Researcher: The target is an annexin from Prochlorococcus: MKEMHNENNIMTSSAKKYNHYQNSSNKYSEFDKRKLRGKMNNLFNGSAEDKLKALNLAEELADKSTLPILRRGLKDMDPEIVELSASLIGKFK

The starting minibinder is: MSLVEAIRRSQEEIRRELAEQGISPSVEFFRRLNELIEDLDPEDAKILADTIKRFIRRARAAA

Modelled complex:
């Protein structure tokens, strides 16, 4: 079994150093992130259940670009949405 | 009067009023919101505090 061996030795000089580590740790491309943020904005126009879905996506994305959506959540009429939004914003400090 | 003190007074008032309606909301919910304010920068903390005040006013009006 050589799976963990091949990628490390290839990276010693081949690609030049660092470019692969970004792809190995990043679950979402910039294109995917934009699509997800658009989906989150649409969900925030919907029901409380839709807003919870948007907050789950924001938590999974774990990116500061979701802060504007989370700030919308701070102003929501549903106390659970407000609490979750505040909690997620606090994680970015 | 501090923002934290104002929130606590409002929480106690709502808890009492909802208990009269047979509803017993968790005081811990408002305590958690108050603690979250400390983790936010000043502008976000103000937004949350204003939202909590609106929740309290609506709960009183609906009860």
């Amino acid at each position: 079994m050589k799976e963990m061996h091949n990628e490390n030795n290839i990276m010693t000089s081949s690609a030049k150093k660092y470019n692969h580590y970004q792809n190995s740790s990043n679950k979402y491309s910039e294109f995917d992130k934009r699509k997800l943020r658009g989906k989150m904005n649409n969900l925030f126009n919907g029901s409380a259940e839709d807003k919870l879905k948007a907050l789950n996506l924001a938590e999974e994305l774990a990116d500061k670009s979701t802060l504007p959506i989370l700030r919308r959540g701070l102003k929501d009429m549903d106390p659970e949405i407000v609490e979750l939004s505040a909690s997620l914003i606090g994680k970015f400090k | 009067m501090s923002l934290v003190e104002a929130i606590r007074r409002s929480q106690e008032e709502i808890r009492r009023e909802l208990a009269e309606q047979g509803i017993s909301p968790s005081v811990e919910f408002f305590r958690r919101l108050n603690e979250l304010i400390e983790d936010l920068d000043p502008e976000d903390a103000k937004i949350l505090a204003d939202t909590i005040k609106r929740f309290i006013r609506r709960a009183r009006a609906a009860a």

Modeller: All structures and binding effects here are computed, so experiments could show something different.

Researcher: What does L36->A + F55->H + R58->A do to the binder?

Modeller: In helix 2, L36 rests on target A86 and S87. In helix 3, F55 covers target M77, P79 and V82, and R58 hydrogen-bonds to M77's backbone. Computed binding goes down, so the starting design remains the template. H55 bonds to the target's D76 backbone and keeps M77 and P79, but A36 only grazes the target and A58 has no lasting contact. The alanines may remove too much, though no change is isolated.

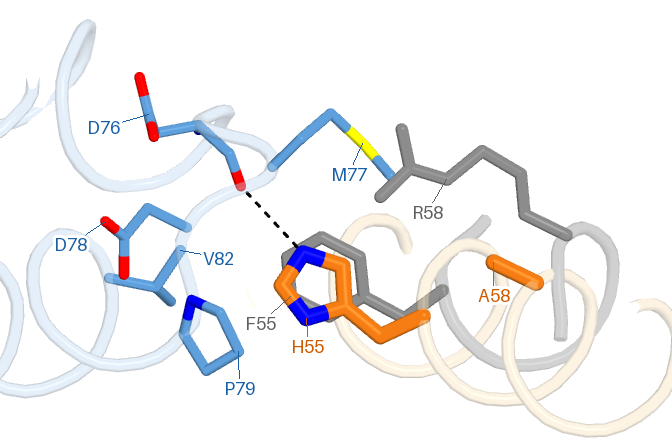
F55->H + R58->A near target D76, M77, P79 and V82, with old side chains gray, new ones orange and target residues blue. In every panel, a dashed line is a polar contact in that particular model; a bond that most other predictions lack is treated as absent in the text.

Researcher: What about F29->N + D44->Q + R58->W?

Modeller: F29 in helix 2 lies against target P79 and E83. In helix 3, D44 forms a salt bridge with target R71, and R58 has its backbone bond. This candidate is expected to be a far weaker binder. Its placement on the target is too uncertain to describe contacts or assign a cause.

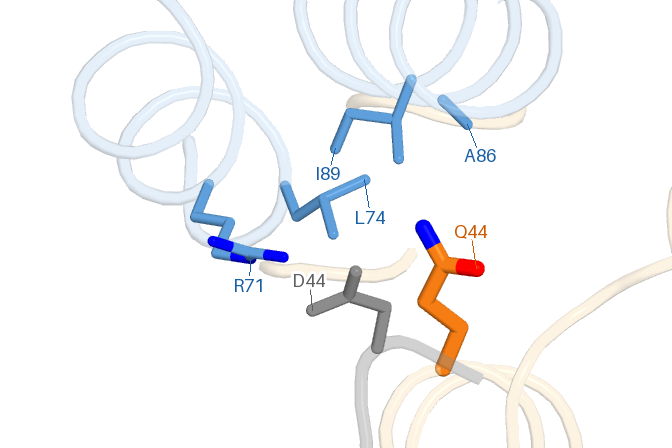
D44->Q, overlaid on the earlier pose, near target R71, L74, A86 and I89.

Researcher: And F29->L alone?

Modeller: Replacing the ring that meets target P79 and E83 is predicted to boost binding greatly, making this the template. L29 keeps both contacts and adds target E80, while binder S2 and V4 gain hydrogen bonds to target E59, and binder L3 meets target S87. A smaller hydrophobic side chain may let helix 1 settle against the target.

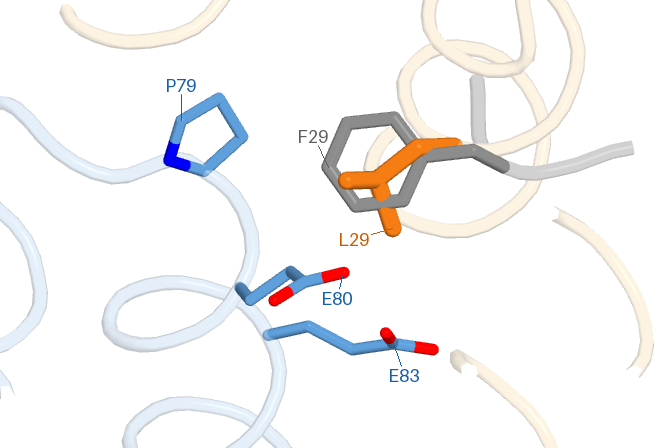
F29->L beside target P79, E80 and E83.

Researcher: How does R8->Y fare?

Modeller: R8 in helix 1 touches target L52 and L84 and forms a salt bridge with E80. The change is predicted to diminish binding and is dropped. Y8 finds no stable partner. Arginine probably suits this spot because its long stem can lie against leucines while its charged tip reaches glutamate.

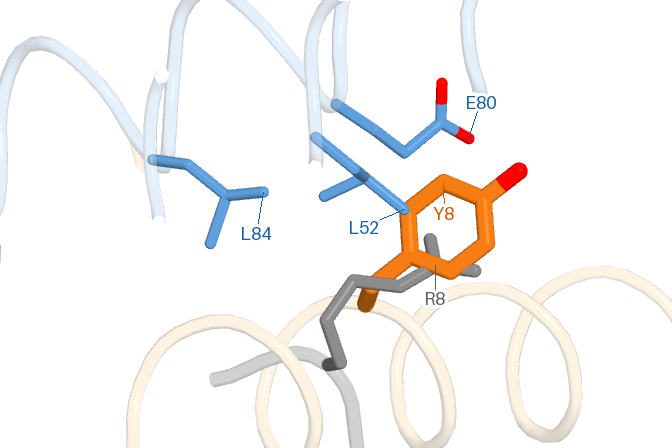
R8->Y with target L52, E80 and L84.

Researcher: What happens with L40->Y?

Modeller: L40, in the loop between helices 2 and 3, sits against target I89. Computed binding goes down sharply. Y40 meets target K93 instead, the binder shifts, and its N-terminus loses contacts with target E59 and S87. The ring may be too bulky for leucine's place.

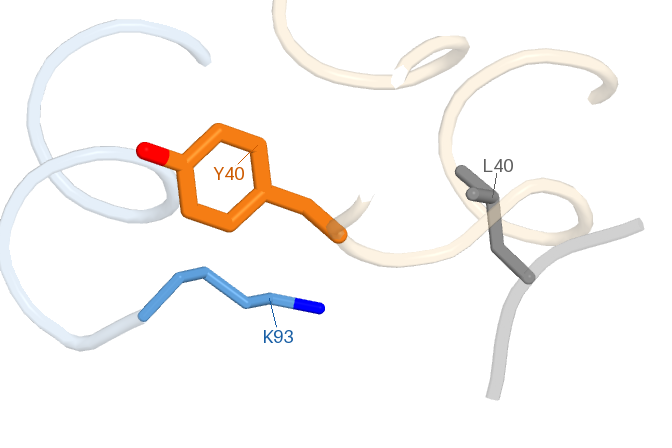
L40->Y near target K93, with the old binder overlaid on the new pose.

Researcher: And L40->E?

Modeller: This replaces the same leucine on target I89, and the candidate is expected to be a weaker binder. E40 holds no contact, and the binder shifts again, bringing its E28 near the like charge of target E83. Both results suggest that I89 favors a moderately sized nonpolar partner. L40 stays.

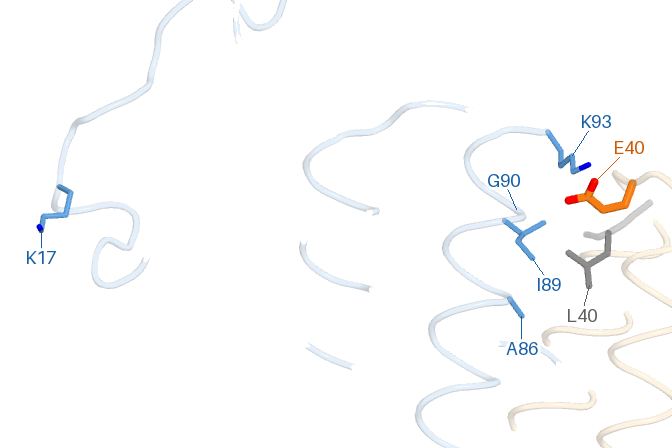
L40->E with target A86, I89, G90 and K93.

Researcher: What does F55->H do by itself?

Modeller: F55 still covers target M77, P79 and V82. With histidine, computed binding goes up, and this becomes the template. H55 retains M77 and P79 and hydrogen-bonds to the target's D76 backbone, which phenylalanine's ring cannot do. That bond plausibly helps, although contacts elsewhere also rearrange. It also suggests that the first candidate suffered from one or both alanines.

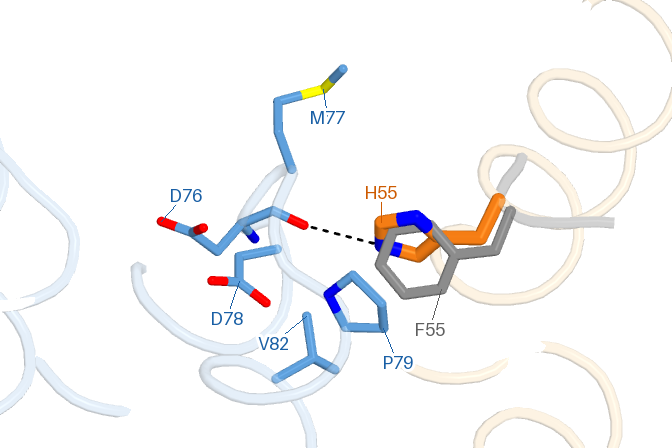
F55->H among target D76, M77, P79 and V82.

Researcher: How about L33->I?

Modeller: L33 in helix 2 presses against target V82 and E83. The swap is predicted to diminish binding, so leucine stays. I33 keeps E83 but trades V82 for target P79. Isoleucine branches nearer the backbone, so shape probably matters here beyond hydrophobicity.

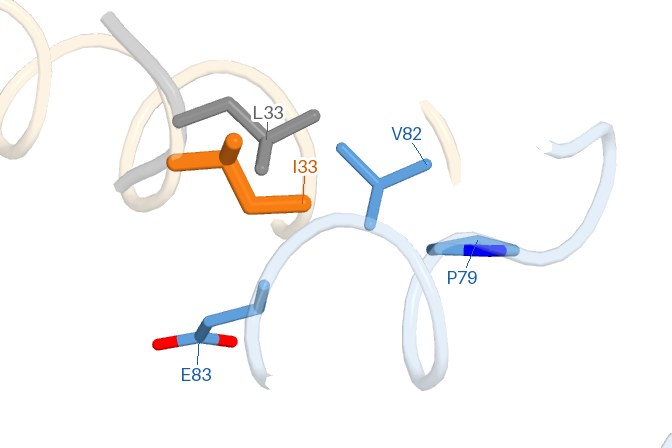
L33->I next to target P79, V82 and E83.

Researcher: What comes of I7->Q?

Modeller: I7 in helix 1 contacts target E83 and L84. A much weaker binder is expected, and the template holds. Q7 keeps only L84, and neighboring binder residues R8 and Q11 lose contacts too. A polar amide may be a poor substitute for the nonpolar surface seating this helix.

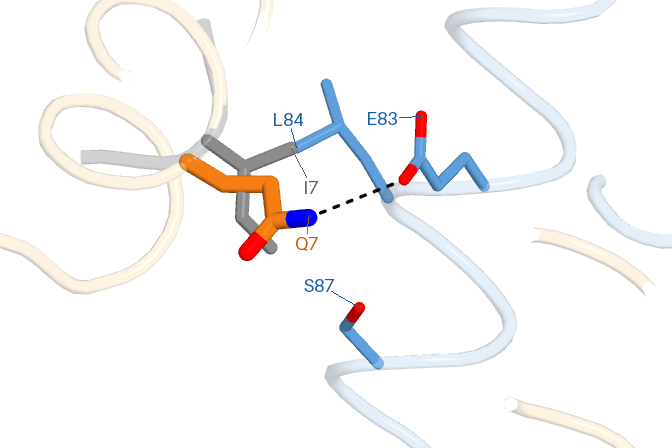
I7->Q facing target E83, L84 and S87.

Researcher: And Q11->T + L29->Q + D39->N?

Modeller: Q11 in helix 1 lies on target E80 and hydrogen-bonds to its backbone and to E83. In helix 2, L29 touches target E80, and D39's backbone bonds to target K93. Together the changes are predicted to diminish binding greatly, and none is kept. T11 and Q29 have no lasting contacts, while N39 only brushes target G90 and K93. Lost hydrogen bonds and packing could both contribute.

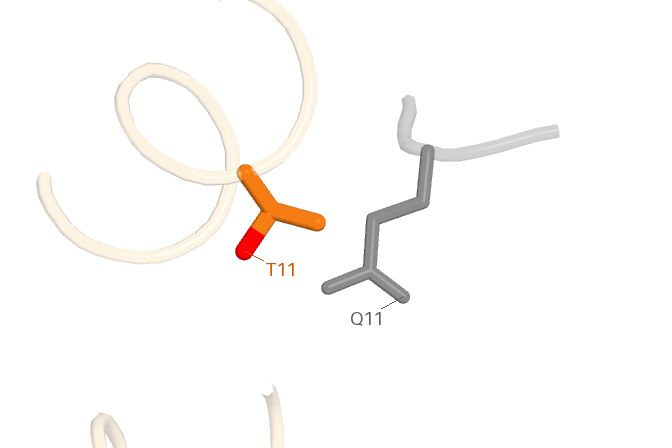
Q11->T, with the old binder overlaid on the new pose and no target residue close enough to draw.

Researcher: What about Q11->H alone?

Modeller: This replaces the glutamine linking target E80 and E83, and computed binding goes down steeply. H11 still bonds to E83 but loses E80, and binder R15 loses its salt bridge to that residue. Glutamine's reach and flexibility seem to allow a double link that neither histidine nor threonine reproduces. Q11 stays.

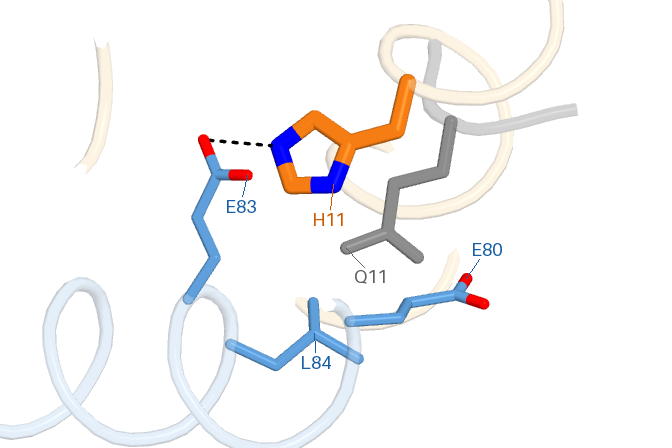
Q11->H near target E80, E83 and L84.

Researcher: How does Q21->M + E38->N + T51->S turn out?

Modeller: Q21 in helix 1 has no regular target contact, and E38 in helix 2 skims target K93. T51 in helix 3 touches target L74 and V82 and bonds to L74's backbone. This candidate is expected to be a stronger binder and becomes the template. S51 keeps the hydrogen bond without the packing, while M21 and N38 hold no contacts. Binder L29 regains target P79, but some N-terminal contacts disappear. These contacts don't clearly explain the gain, and no single change can take credit.

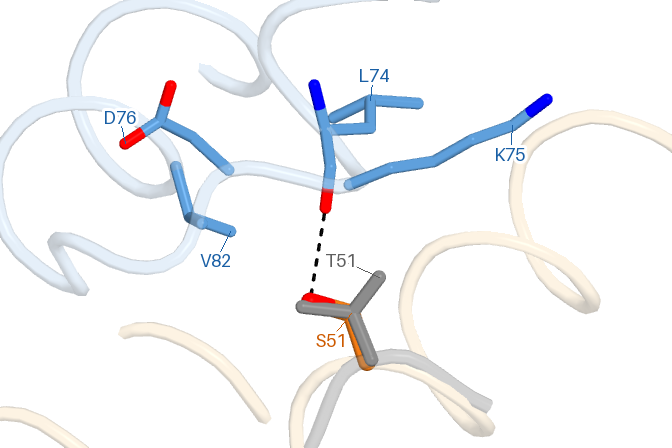
T51->S beside target L74, K75, D76 and V82.

Researcher: What does L29->Y do?

Modeller: L29 now rests on target P79. Tyrosine is predicted to diminish binding greatly, so leucine remains. Yet Y29 touches target P79 and E83 and hydrogen-bonds to E83 and the backbones of P79 and E80. The added contacts don't account for the result, but the earlier phenylalanine comparison also suggests that a large ring fits poorly here.

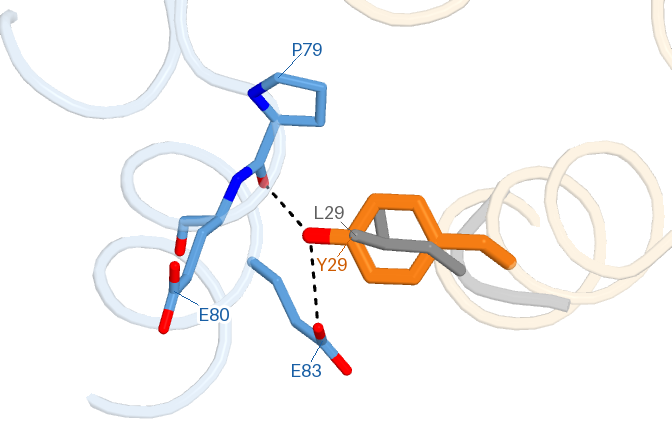
L29->Y with target P79, E80 and E83.

Researcher: And R54->D?

Modeller: R54 in helix 3 only grazes target K75. Computed binding is about the same, and the template stands. D54 has no steady partner, so this position is probably too peripheral for charge reversal to matter.

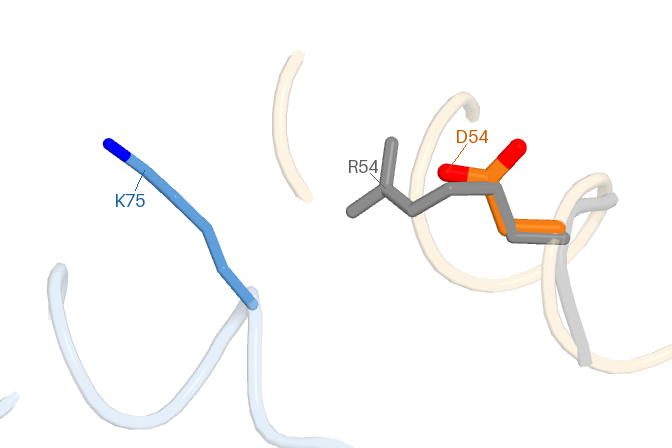
R54->D near target K75.

Researcher: What happens with F30->S?

Modeller: F30 in helix 2 has only marginal contact with target P79. Predicted binding hardly moves, and the change is not carried forward. S30 doesn't engage the target, suggesting that the ring adds little to this template's interface.

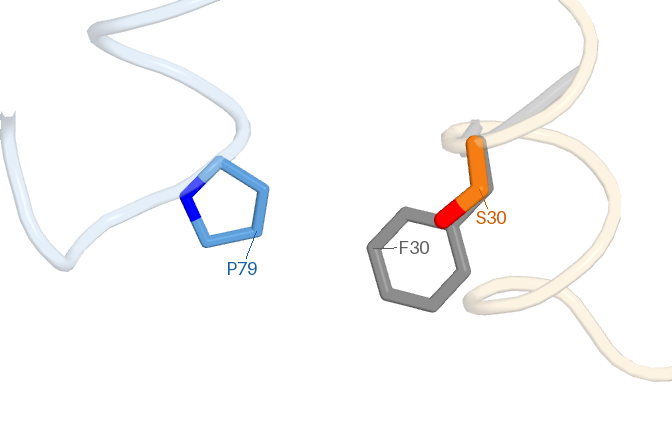
F30->S near target P79.

Researcher: How about D39->H?

Modeller: D39, at the end of helix 2, now just brushes target G90 and K93. The candidate is expected to bind about as well as the template, which is retained. H39 makes the same glancing contacts, so neither side chain seems to contribute much.

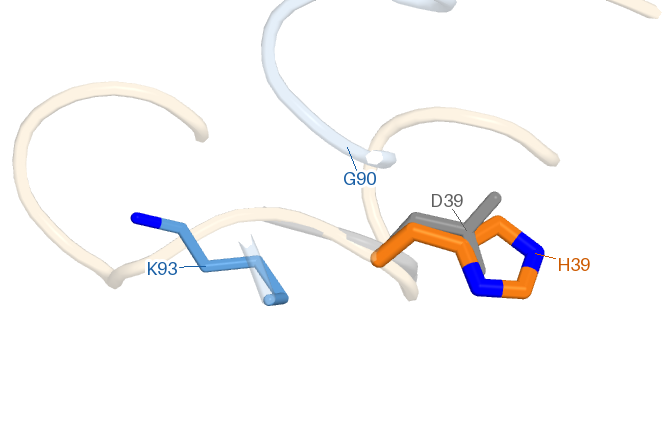
D39->H beside target G90 and K93.

Researcher: And D41->Q?

Modeller: D41 in the loop forms a salt bridge with target K93. Computed binding is essentially unchanged, and D41 stays. Q41 scarcely reaches K93. The bridge may be worth little because water competes for both charges.

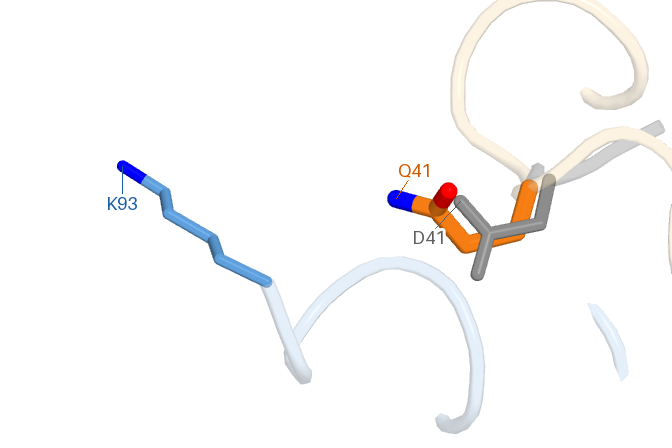
D41->Q next to target K93.

Researcher: Which design comes out best overall?

Modeller: The template carrying Q21->M + F29->L + E38->N + T51->S + F55->H. It is expected to be a far stronger binder than the start, and its interface is confidently predicted. Its sequence is: MSLVEAIRRSQEEIRRELAEMGISPSVELFRRLNELINDLDPEDAKILADSIKRHIRRARAAA

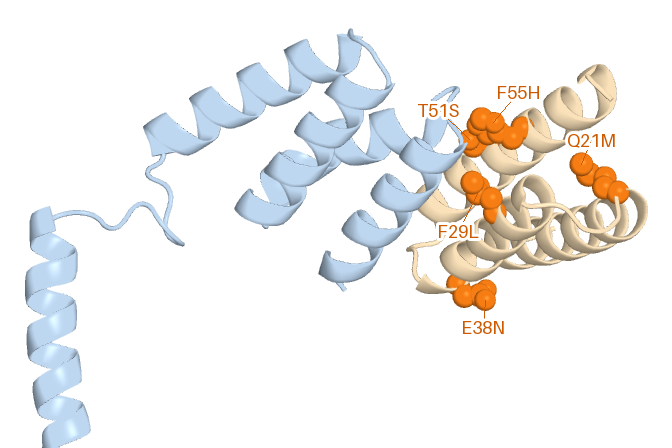
The final complex, with the target pale blue, the binder pale orange and side chains that differ from the start as orange spheres.

Researcher: What does this target want from a binder?

Modeller: The predictions favor leucines along the target helix from P79 to I89: binder L29 on P79, L33 on V82 and E83, L36 on E83 and A86, and L40 on I89. Beside these, they favor hydrogen bonds to the target backbone, from a small hydroxyl side chain at binder 51 to L74 and from histidine at 55 to D76, with that ring also covering M77 and P79.

Binder R32 and D44 pair with target E83 and R71, binder I47 lies on target L74 and K75, and binder R58 meets target M77, though no candidate isolates these four or L36. In helix 1, earlier templates favor hydrophobic I7, positive R8 and hydrogen-bonding Q11, even though these are not among the final design's main contacts.

The predictions argue against aromatic rings at binder 29, isoleucine at 33, and tyrosine or a negative charge at 40. Binder positions 30, 39, 41 and 54 each tolerate the one change made there alone, so they look like the safest places to vary.